Side-chain edits in a minibinder against a bacterial cAMP-binding domain

The target was the cAMP-binding domain of CRP or of a regulatory subunit of cAMP-dependent protein kinases, from Pseudomonadota.

Target sequence: MRSVHPPPPLQHGPGGAAAAPHGWLSRLERGRVSRHAPGSALARPETAEQAPHDNRFFVLTEGLARISLIGAGRELVLGHLRPGGLYVSHTRAWVMAVEECKITSWPVRDMLELVSREPELGVQAFREIGTILQGALSLVEDLAFRPVESRLARFLLAEALRQGGPELLLEGSTESLAAGLGTSRQTLSTLLNRLIRDGTLARTGRRRLKLCDAARLERMAAVSSG

Starting minibinder: LEEEIRRKKAKLRRAIEEDRRFIREGQEELEEKLGKSPKEEGQRLIKMHFEKLFEMNKDVSEEHHEEWPLERILERRENQ

Here is the predicted structure of the unmutated complex.
């Protein structure tokens, strides 16, 4: 075989301690390279017609993808897949290209054989996939046991703490925030307007909010339905 | 009816806690034992953990059981 190796990923920023990419990729046989247009699926829920032995894992090498559960006309975002990120096909989740994506994939059997020979690579891959699952478990927990109001309060408190003040800038669209909270844009807007009307929040600029009554938000964040 | 809902929520909460524990303890066990075990046992150990992790990934995607699918949980939240 005369290998046609993909070029190495671009180097990370100057002097950074960026995590090394999956160096173990050079230990696998040449993977199958494919490109996916924005809006297309990199992975979709398993169907009865697909054999379990066709399950593959893949690494995103270019682009950005979104991992979601889709049901009842709603999308619940579990996370994002960025260059260097690893995932497995044939799950119940969709992986959708946000922009043009390039992936390299292998059968899961090839991964299991490799990690048996090189266990350190197995620990890293286990951690990465486990992190995605822990995020999904947290979302399920929030949806089952916390009302949307509590989830919003928790988000606002965490974001204000991250930004260093009672005033915060909402980054991203209202649609994306609603998806991350497991609700509709309309419901989120209604809740935000109510909190502004009752003085819990104040709008201080475009996409800027001030947490006027943090104690009330903390009480809201603590509420569970069960 | 209220008792049935309470029982189902307790079951779901326990399942989530068990899955979180599996992920954390699996990571710790792999990090601790791979260098101390005979080669064959280490290989078996990591393969076993990966197989279970892939099975768990399928369960999370389904909302884990036919009794409590994610779609029904989403519908209940929307109706509150």
């Amino acid at each position: 075989m005369r290998s046609v190796h993909p070029p190495p990923p671009l180097q990370h920023g100057p002097g950074g301690a960026a995590a090394a990419p999956h160096g173990w990729l050079s230990r696998l046989e040449r993977g199958r390279v494919s490109r996916h247009a924005p809006g297309s699926a990199l992975a979709r829920p398993e169907t009865a017609e697909q054999a379990p032995h066709d399950n593959r894992f893949f690494v995103l090498t270019e682009g950005l993808a979104r991992i979601s559960l889709i049901g009842a006309g709603r999308e619940l975002v579990l996370g994002h897949l960025r260059p260097g990120g690893l995932y497995v096909s044939h799950t119940r989740a969709w992986v959708m290209a946000v922009e043009e994506c390039k992936i390299t994939s292998w059968p899961v059997r090839d991964m299991l054989e490799l990690v048996s020979r090189e266990p350190e690579l197995g620990v890293q891959a286990f951690r990465e996939i486990g992190t995605i699952l822990q995020g999904a478990l947290s979302l399920v927990e929030d949806l089952a046991f916390r009302p949307v109001e509590s989830r919003l309060a928790r988000f606002l408190l965490a974001e204000a703490l991250r930004q260093g003040g009672p005033e915060l800038l909402l980054e991203g669209s209202t649609e994306s925030l609603a998806a991350g909270l497991g609700t509709s844009r309309q419901t989120l807007s209604t809740l935000l307007n109510r909190l502004i009307r009752d003085g819990t929040l104040a709008r201080t600029g475009r996409r800027r909010l001030k947490l006027c009554d943090a104690a009330r938000l903390e009480r809201m964040a603590a509420v569970s339905s069960g | 009816l209220e008792e049935e809902i309470r029982r189902k929520k307790a079951k779901l909460r326990r399942a989530i806690e068990e899955d979180r524990r599996f992920i954390r303890e699996g990571q710790e066990e792999l990090e601790e034992k791979l260098g101390k075990s005979p080669k064959e046992e280490g290989q078996r150990l990591i393969k076993m953990h990966f197989e279970k992790l892939f099975e768990m990934n399928k369960d999370v995607s389904e909302e884990h059981h036919e009794e409590w699918p994610l779609e029904r949980i989403l519908e209940r939240r929307e109706n509150q």

All structures here were predicted, and every binding outcome was computed from them rather than measured.

The first mutant, Q27->Y in the binder's first helix, was predicted to bind worse than the starting design. Neither version could be placed reliably on the target, so contacts offered no explanation. The starting design remained the template, the best design so far and the base for the next edits.

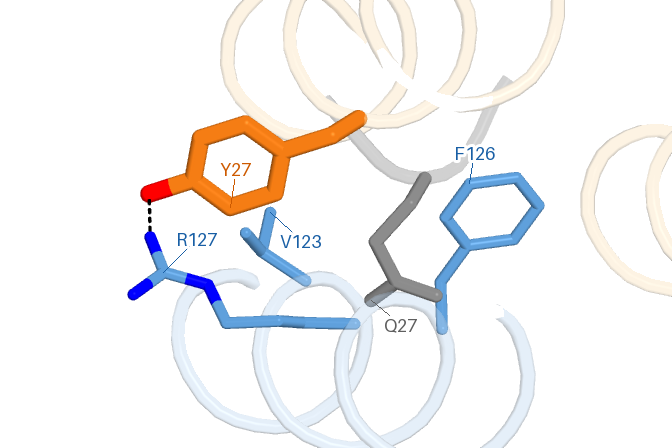
Q27->Y near target V123, F126 and R127, with the old binder laid onto the new pose (old side chain gray, new one orange, target residues blue). Here and below, any dashes link polar atoms that lie close in one sampled model; the discussion ignores those that don't recur across predictions.

R72->V + R76->W, in the second helix, was predicted to strengthen binding. The binder now took up a defined position, with its W76 against target A144, although its V72 found no consistent partner. Removing two positive charges or adding nonpolar surface may have helped, but the pair did not reveal which edit mattered. Both entered the template.

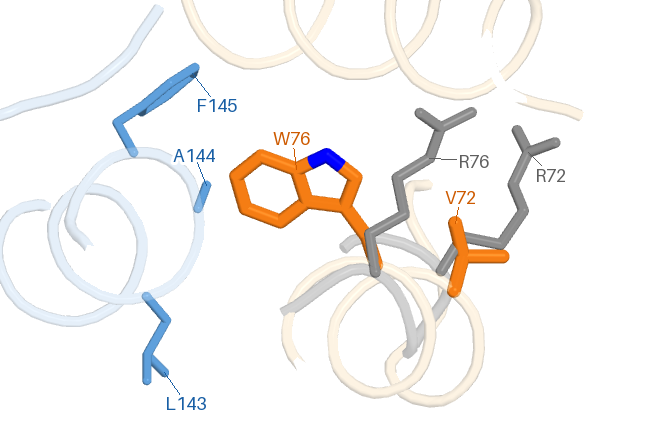
R72->V + R76->W, shown with target L143, A144 and F145.

L53->M, also in the second helix, was computed to be unfavorable. The leucine had rested on a hydrophobic helical patch formed by target F126, I129 and L133, whereas the methionine mutant had no dependable placement. Both side chains are nonpolar and similar in size, and the contacts did not explain the difference. The template kept its leucine.

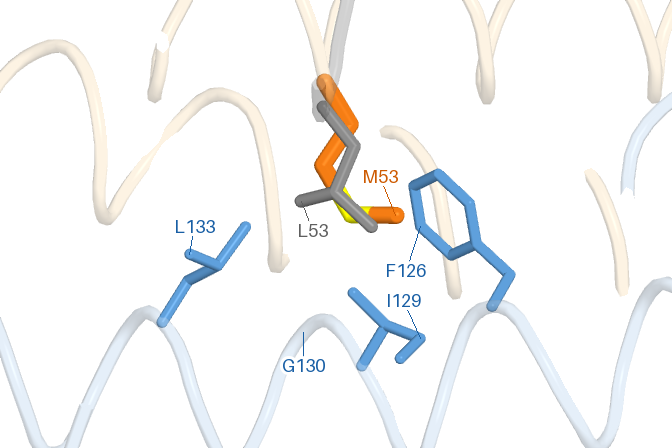
L53->M beside target F126, I129, G130 and L133.

The mutant K9->S + L70->R was predicted to weaken binding. In the template, K9 of the first helix lay against target F145, and L70 of the second met target L69, I70, G71 and L76 on the strands. The mutant's position was uncertain. Serine may have been too short, or arginine too polar for that mostly nonpolar surface. Neither was kept.

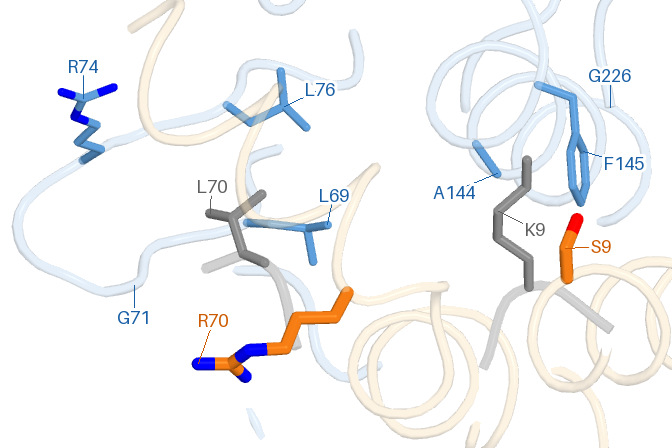
K9->S + L70->R, with target residues including L69, G71, L76 and F145.

F50->S + K58->H + I73->M was predicted to be strongly deleterious. Binder F50 had nestled among target M111, V115, G122, A125 and F126, while binder K58 only grazed target E46 and binder I73 had no regular partner. No reliable complex emerged for the mutant, which was set aside. Taking an aromatic ring out of a hydrophobic hollow was the likeliest cause, though the three edits were not separated.

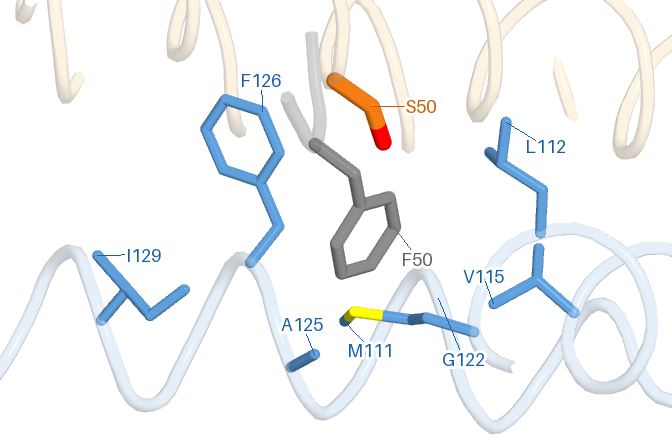
F50->S among target M111, L112, V115, G122, A125, F126 and I129.

With G42->M + L53->M, the design was predicted to bind better. Binder M42 reached target P119, a loop residue, where glycine had made no lasting contact. Binder M53 covered target F126, I129 and L133, just as leucine had. Elsewhere, binder L30 gained target V123, and binder K39 gained target P119 and a hydrogen bond to the backbone of target R117, while binder F50 lost target G122.

Because L53->M alone had been unfavorable on the same template, the gain pointed to G42->M, at least alongside M53. Methionine offers more nonpolar surface than glycine and favors a helix, and either property could have contributed. Both edits were carried forward.

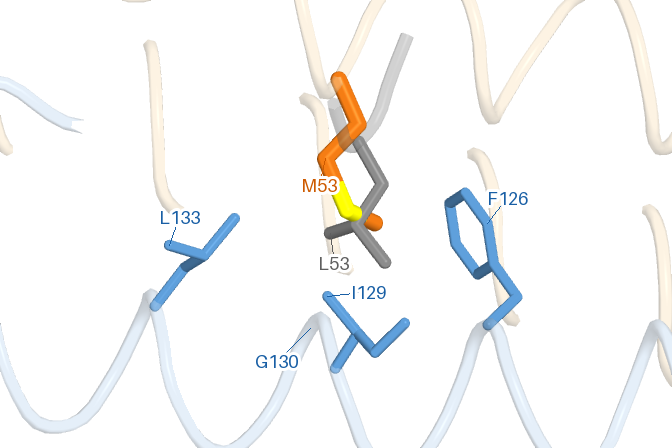
L53->M in the double mutant, with target F126, I129, G130 and L133.

K9->Q + L30->V + E67->G was predicted to impair binding severely. Binder K9 had contacted target F145, binder L30 had spanned target V123 and F126, and binder E67 had lacked a stable partner. The mutant could not be positioned with confidence. Valine's shorter reach or glycine's tendency to loosen a helix might have been responsible, as might the loss of the lysine. The template stood.

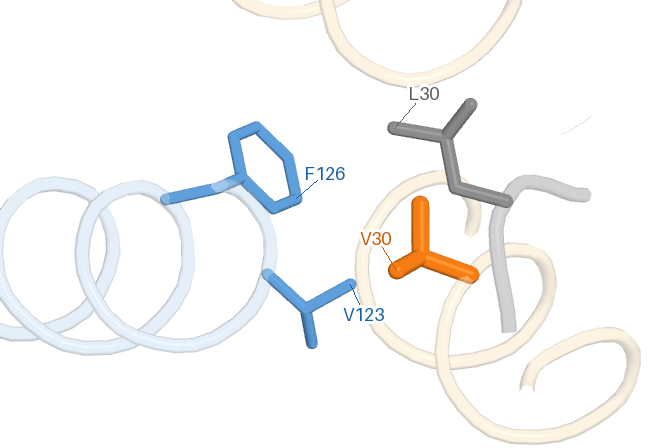
L30->V next to target V123 and F126.

The combination L30->H + F50->H + L74->P was computed to be highly unfavorable. In the template, L30 leaned on target V123 and F126, F50 on target M111, L112, A125 and F126, and L74 on target R74. The mutant had no clear binding mode and was dropped. It put polar histidines at two hydrophobic sites and a proline in the second helix, and any of these could have been costly.

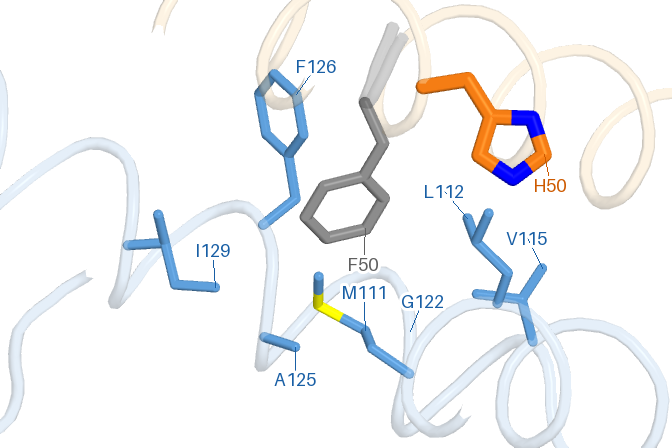
F50->H with target residues including M111, L112, A125 and F126, the mutant laid onto the template's pose.

K39->E + F54->Q was predicted to bind far worse. Binder E39 still touched target P119 but lacked the lysine's hydrogen bond to the backbone of target R117. Binder F54 had sat against target V88, H90 and V108, with a backbone hydrogen bond to H90, whereas glutamine merely brushed target N55. The binder also shifted on the target. The loss of aromatic packing was a plausible cause, although the charge reversal may have shared the blame. Neither edit was adopted.

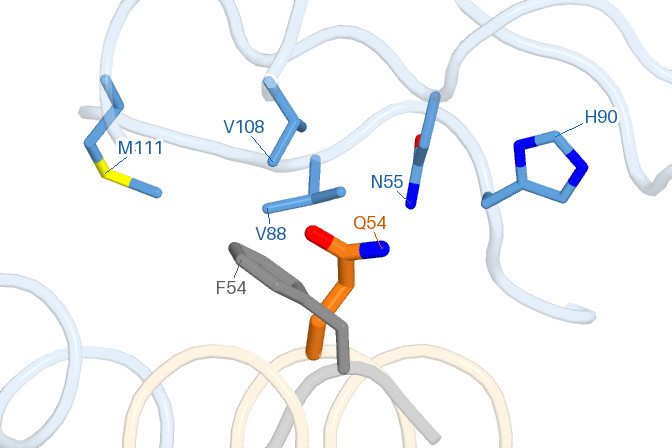
F54->Q with target N55, V88, H90, V108 and M111.

For L30->K + I73->T, the prediction was much weaker binding. Binder I73 had by now settled against target L76, L143 and A144, and binder L30 still met target V123 and F126. The mutant yielded no trustworthy placement. A charged lysine and a small, polar threonine probably suited these nonpolar surfaces poorly, and the template was unchanged.

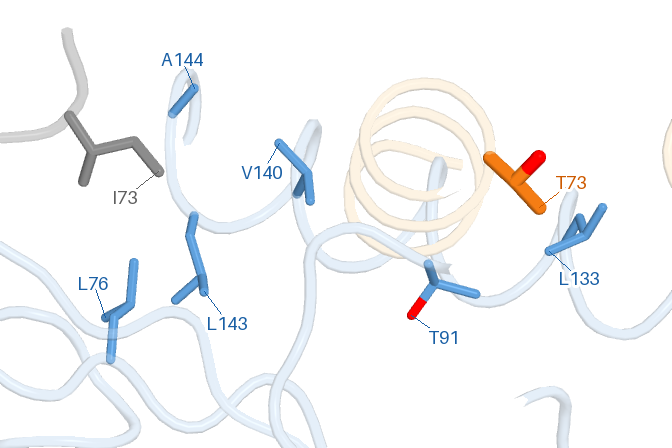
I73->T with target residues including L76, L143 and A144, the mutant laid onto the template's pose.

W76->R, a return to the starting residue, was predicted to be neutral. The tryptophan only skimmed target A144, R146 and S225 in this template, and the arginine held no persistent contact. Binder I23 gained target L133, while binder L70 lost target G71. Tryptophan thus seemed dispensable here, which hinted that R72->V had been the more useful half of the earlier pair. The template retained W76.

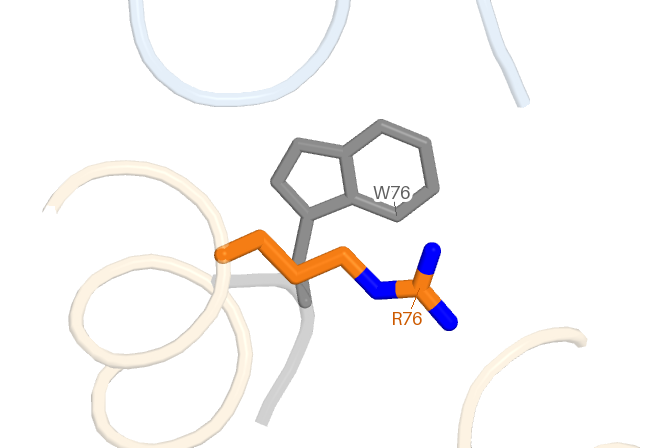
W76->R, with the old binder laid onto the new pose and no target residue near enough to draw.

The single edit E67->L, in the second helix, was predicted to improve binding greatly. The glutamate had no regular partner and the leucine only just reached target A144, so direct contact explained little. However, the binder moved. Its R20 gained target Q134, its I46 traded target V115 for S116, and its F50 lost target M111. Binder Q43 also replaced binder K39 in hydrogen bonding to the backbone of target R117. Exchanging a charge for a helix-favoring nonpolar residue may have let the binder seat differently. This mutant became the template.

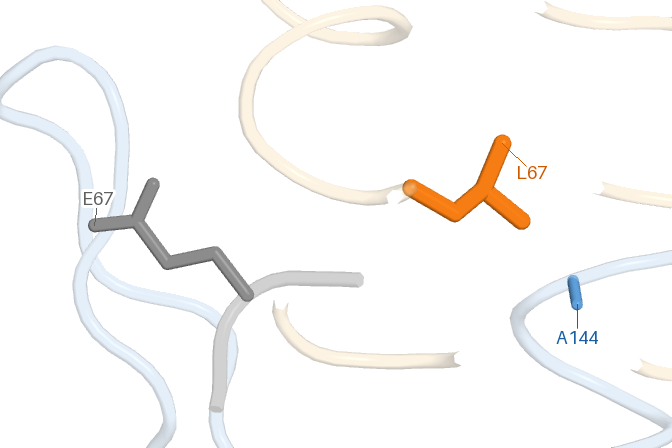
E67->L near target A144, with the old binder laid onto the new pose.

L34->D, in the loop between the binder's helices, was predicted to weaken binding sharply. Leucine had covered target P119, E120 and V123, but aspartate kept only V123. Nearby, binder M42 lost target P119 and binder Q43 lost its hydrogen bond to target R117, and new contacts elsewhere did not compensate. The short, acidic side chain probably gave up hydrophobic packing and may also have repelled target E120. Leucine stayed.

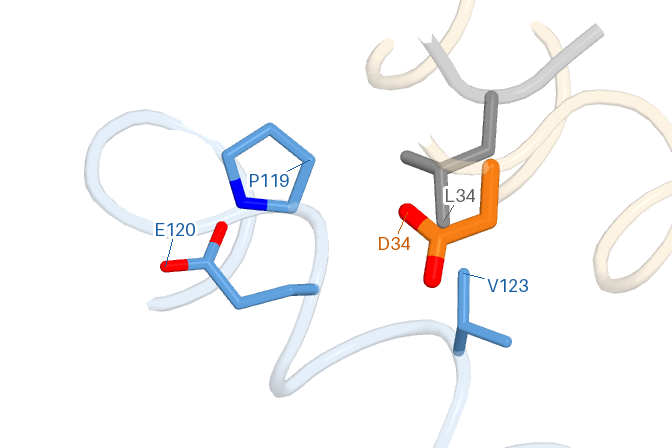
L34->D beside target P119, E120 and V123.

F22->L + E75->T was computed to be very unfavorable. Binder F22 had made only glancing contact with target F126, which leucine did not maintain. Binder E75 had formed a salt bridge with target R74 and hydrogen bonds to target T183, S184 and T187, and the shorter, uncharged threonine preserved none of them. Losing that polar network was the more likely cause, though neither edit was tried alone. Both were discarded.

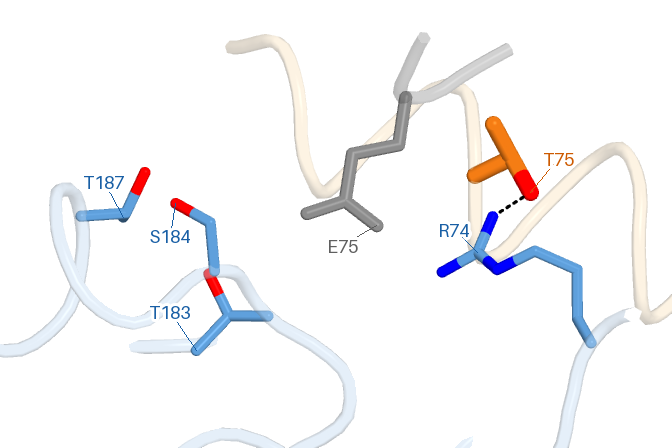
E75->T with target R74, T183, S184 and T187.

D19->L + F22->G + W76->R was predicted to be beneficial. In the first helix, binder D19 had touched target L137, and leucine extended this contact to target L133. Binder position 22 stayed in marginal contact with target F126. Unlike the unengaged tryptophan, binder R76 hydrogen bonded to the backbone of target A72, though it lay near the like charge of target R74. Binder R20 moved from target Q134 to L137, and binder H65 left target L69 and hydrogen bonded to target R92. A leucine plausibly suited two target leucines better than aspartate had, but no edit could be credited alone. All three were kept.

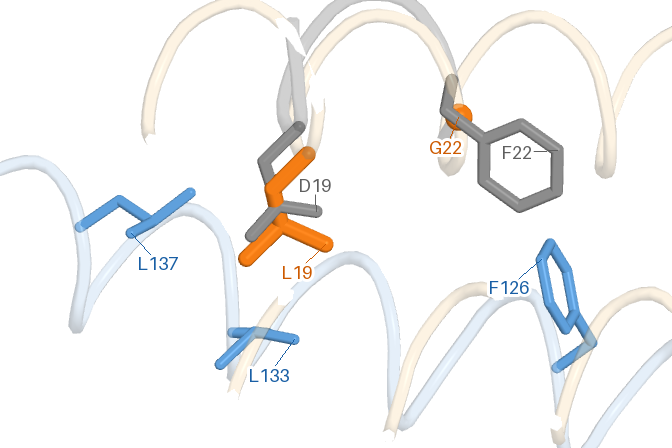
D19->L + F22->G with target F126, L133 and L137.

That mutant was the best design overall, with a confidently modelled interface and far better predicted binding than the start. Its net edits were D19->L + F22->G + G42->M + L53->M + E67->L + R72->V.

Final sequence: LEEEIRRKKAKLRRAIEELRRGIREGQEELEEKLGKSPKEEMQRLIKMHFEKMFEMNKDVSEEHHELWPLEVILERRENQ

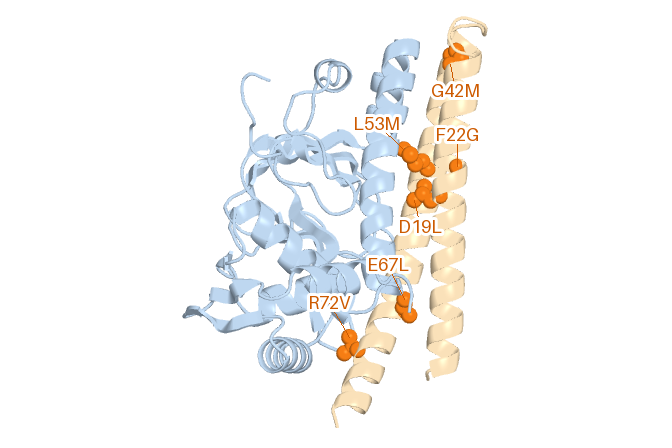
The whole final complex, with the target pale blue, the binder pale orange and the side chains that differ from the start as orange spheres.

Taken together, the predictions favored a binder that covered the target's helical face with nonpolar side chains. Binder F50 and M53 met target F126 and I129, binder L30 met target V123 and F126, and binder F54 met target V88 and V108. Along the first helix, binder L12, I16, L19 and I23 followed the target from L133 to F145. Single-edit comparisons supported leucine at binder position 34 and methionine at 42, both beside target P119, and leucine over glutamate at 67, despite little direct contact there. Methionine at 53 was never shown to surpass leucine.

Around this core, the favored design matched polar partners, notably through binder E75, which engaged target R74, T183, S184 and T187. Binder R20, E31, K47, K58 and E62 formed modelled salt bridges with target E141, R127, E113, E46 and R92, respectively, though none was probed alone. Binder position 76 accepted tryptophan or arginine, and 22 did not require a ring. The predictions disfavored tyrosine at binder position 27 in the starting design, as well as aspartate at 34. On the less direct evidence of combined edits, they also argued against smaller or polar residues at 30, 50, 54 and 73, the loss of K9 or E75, arginine at 70, and new glycine or proline in the second helix.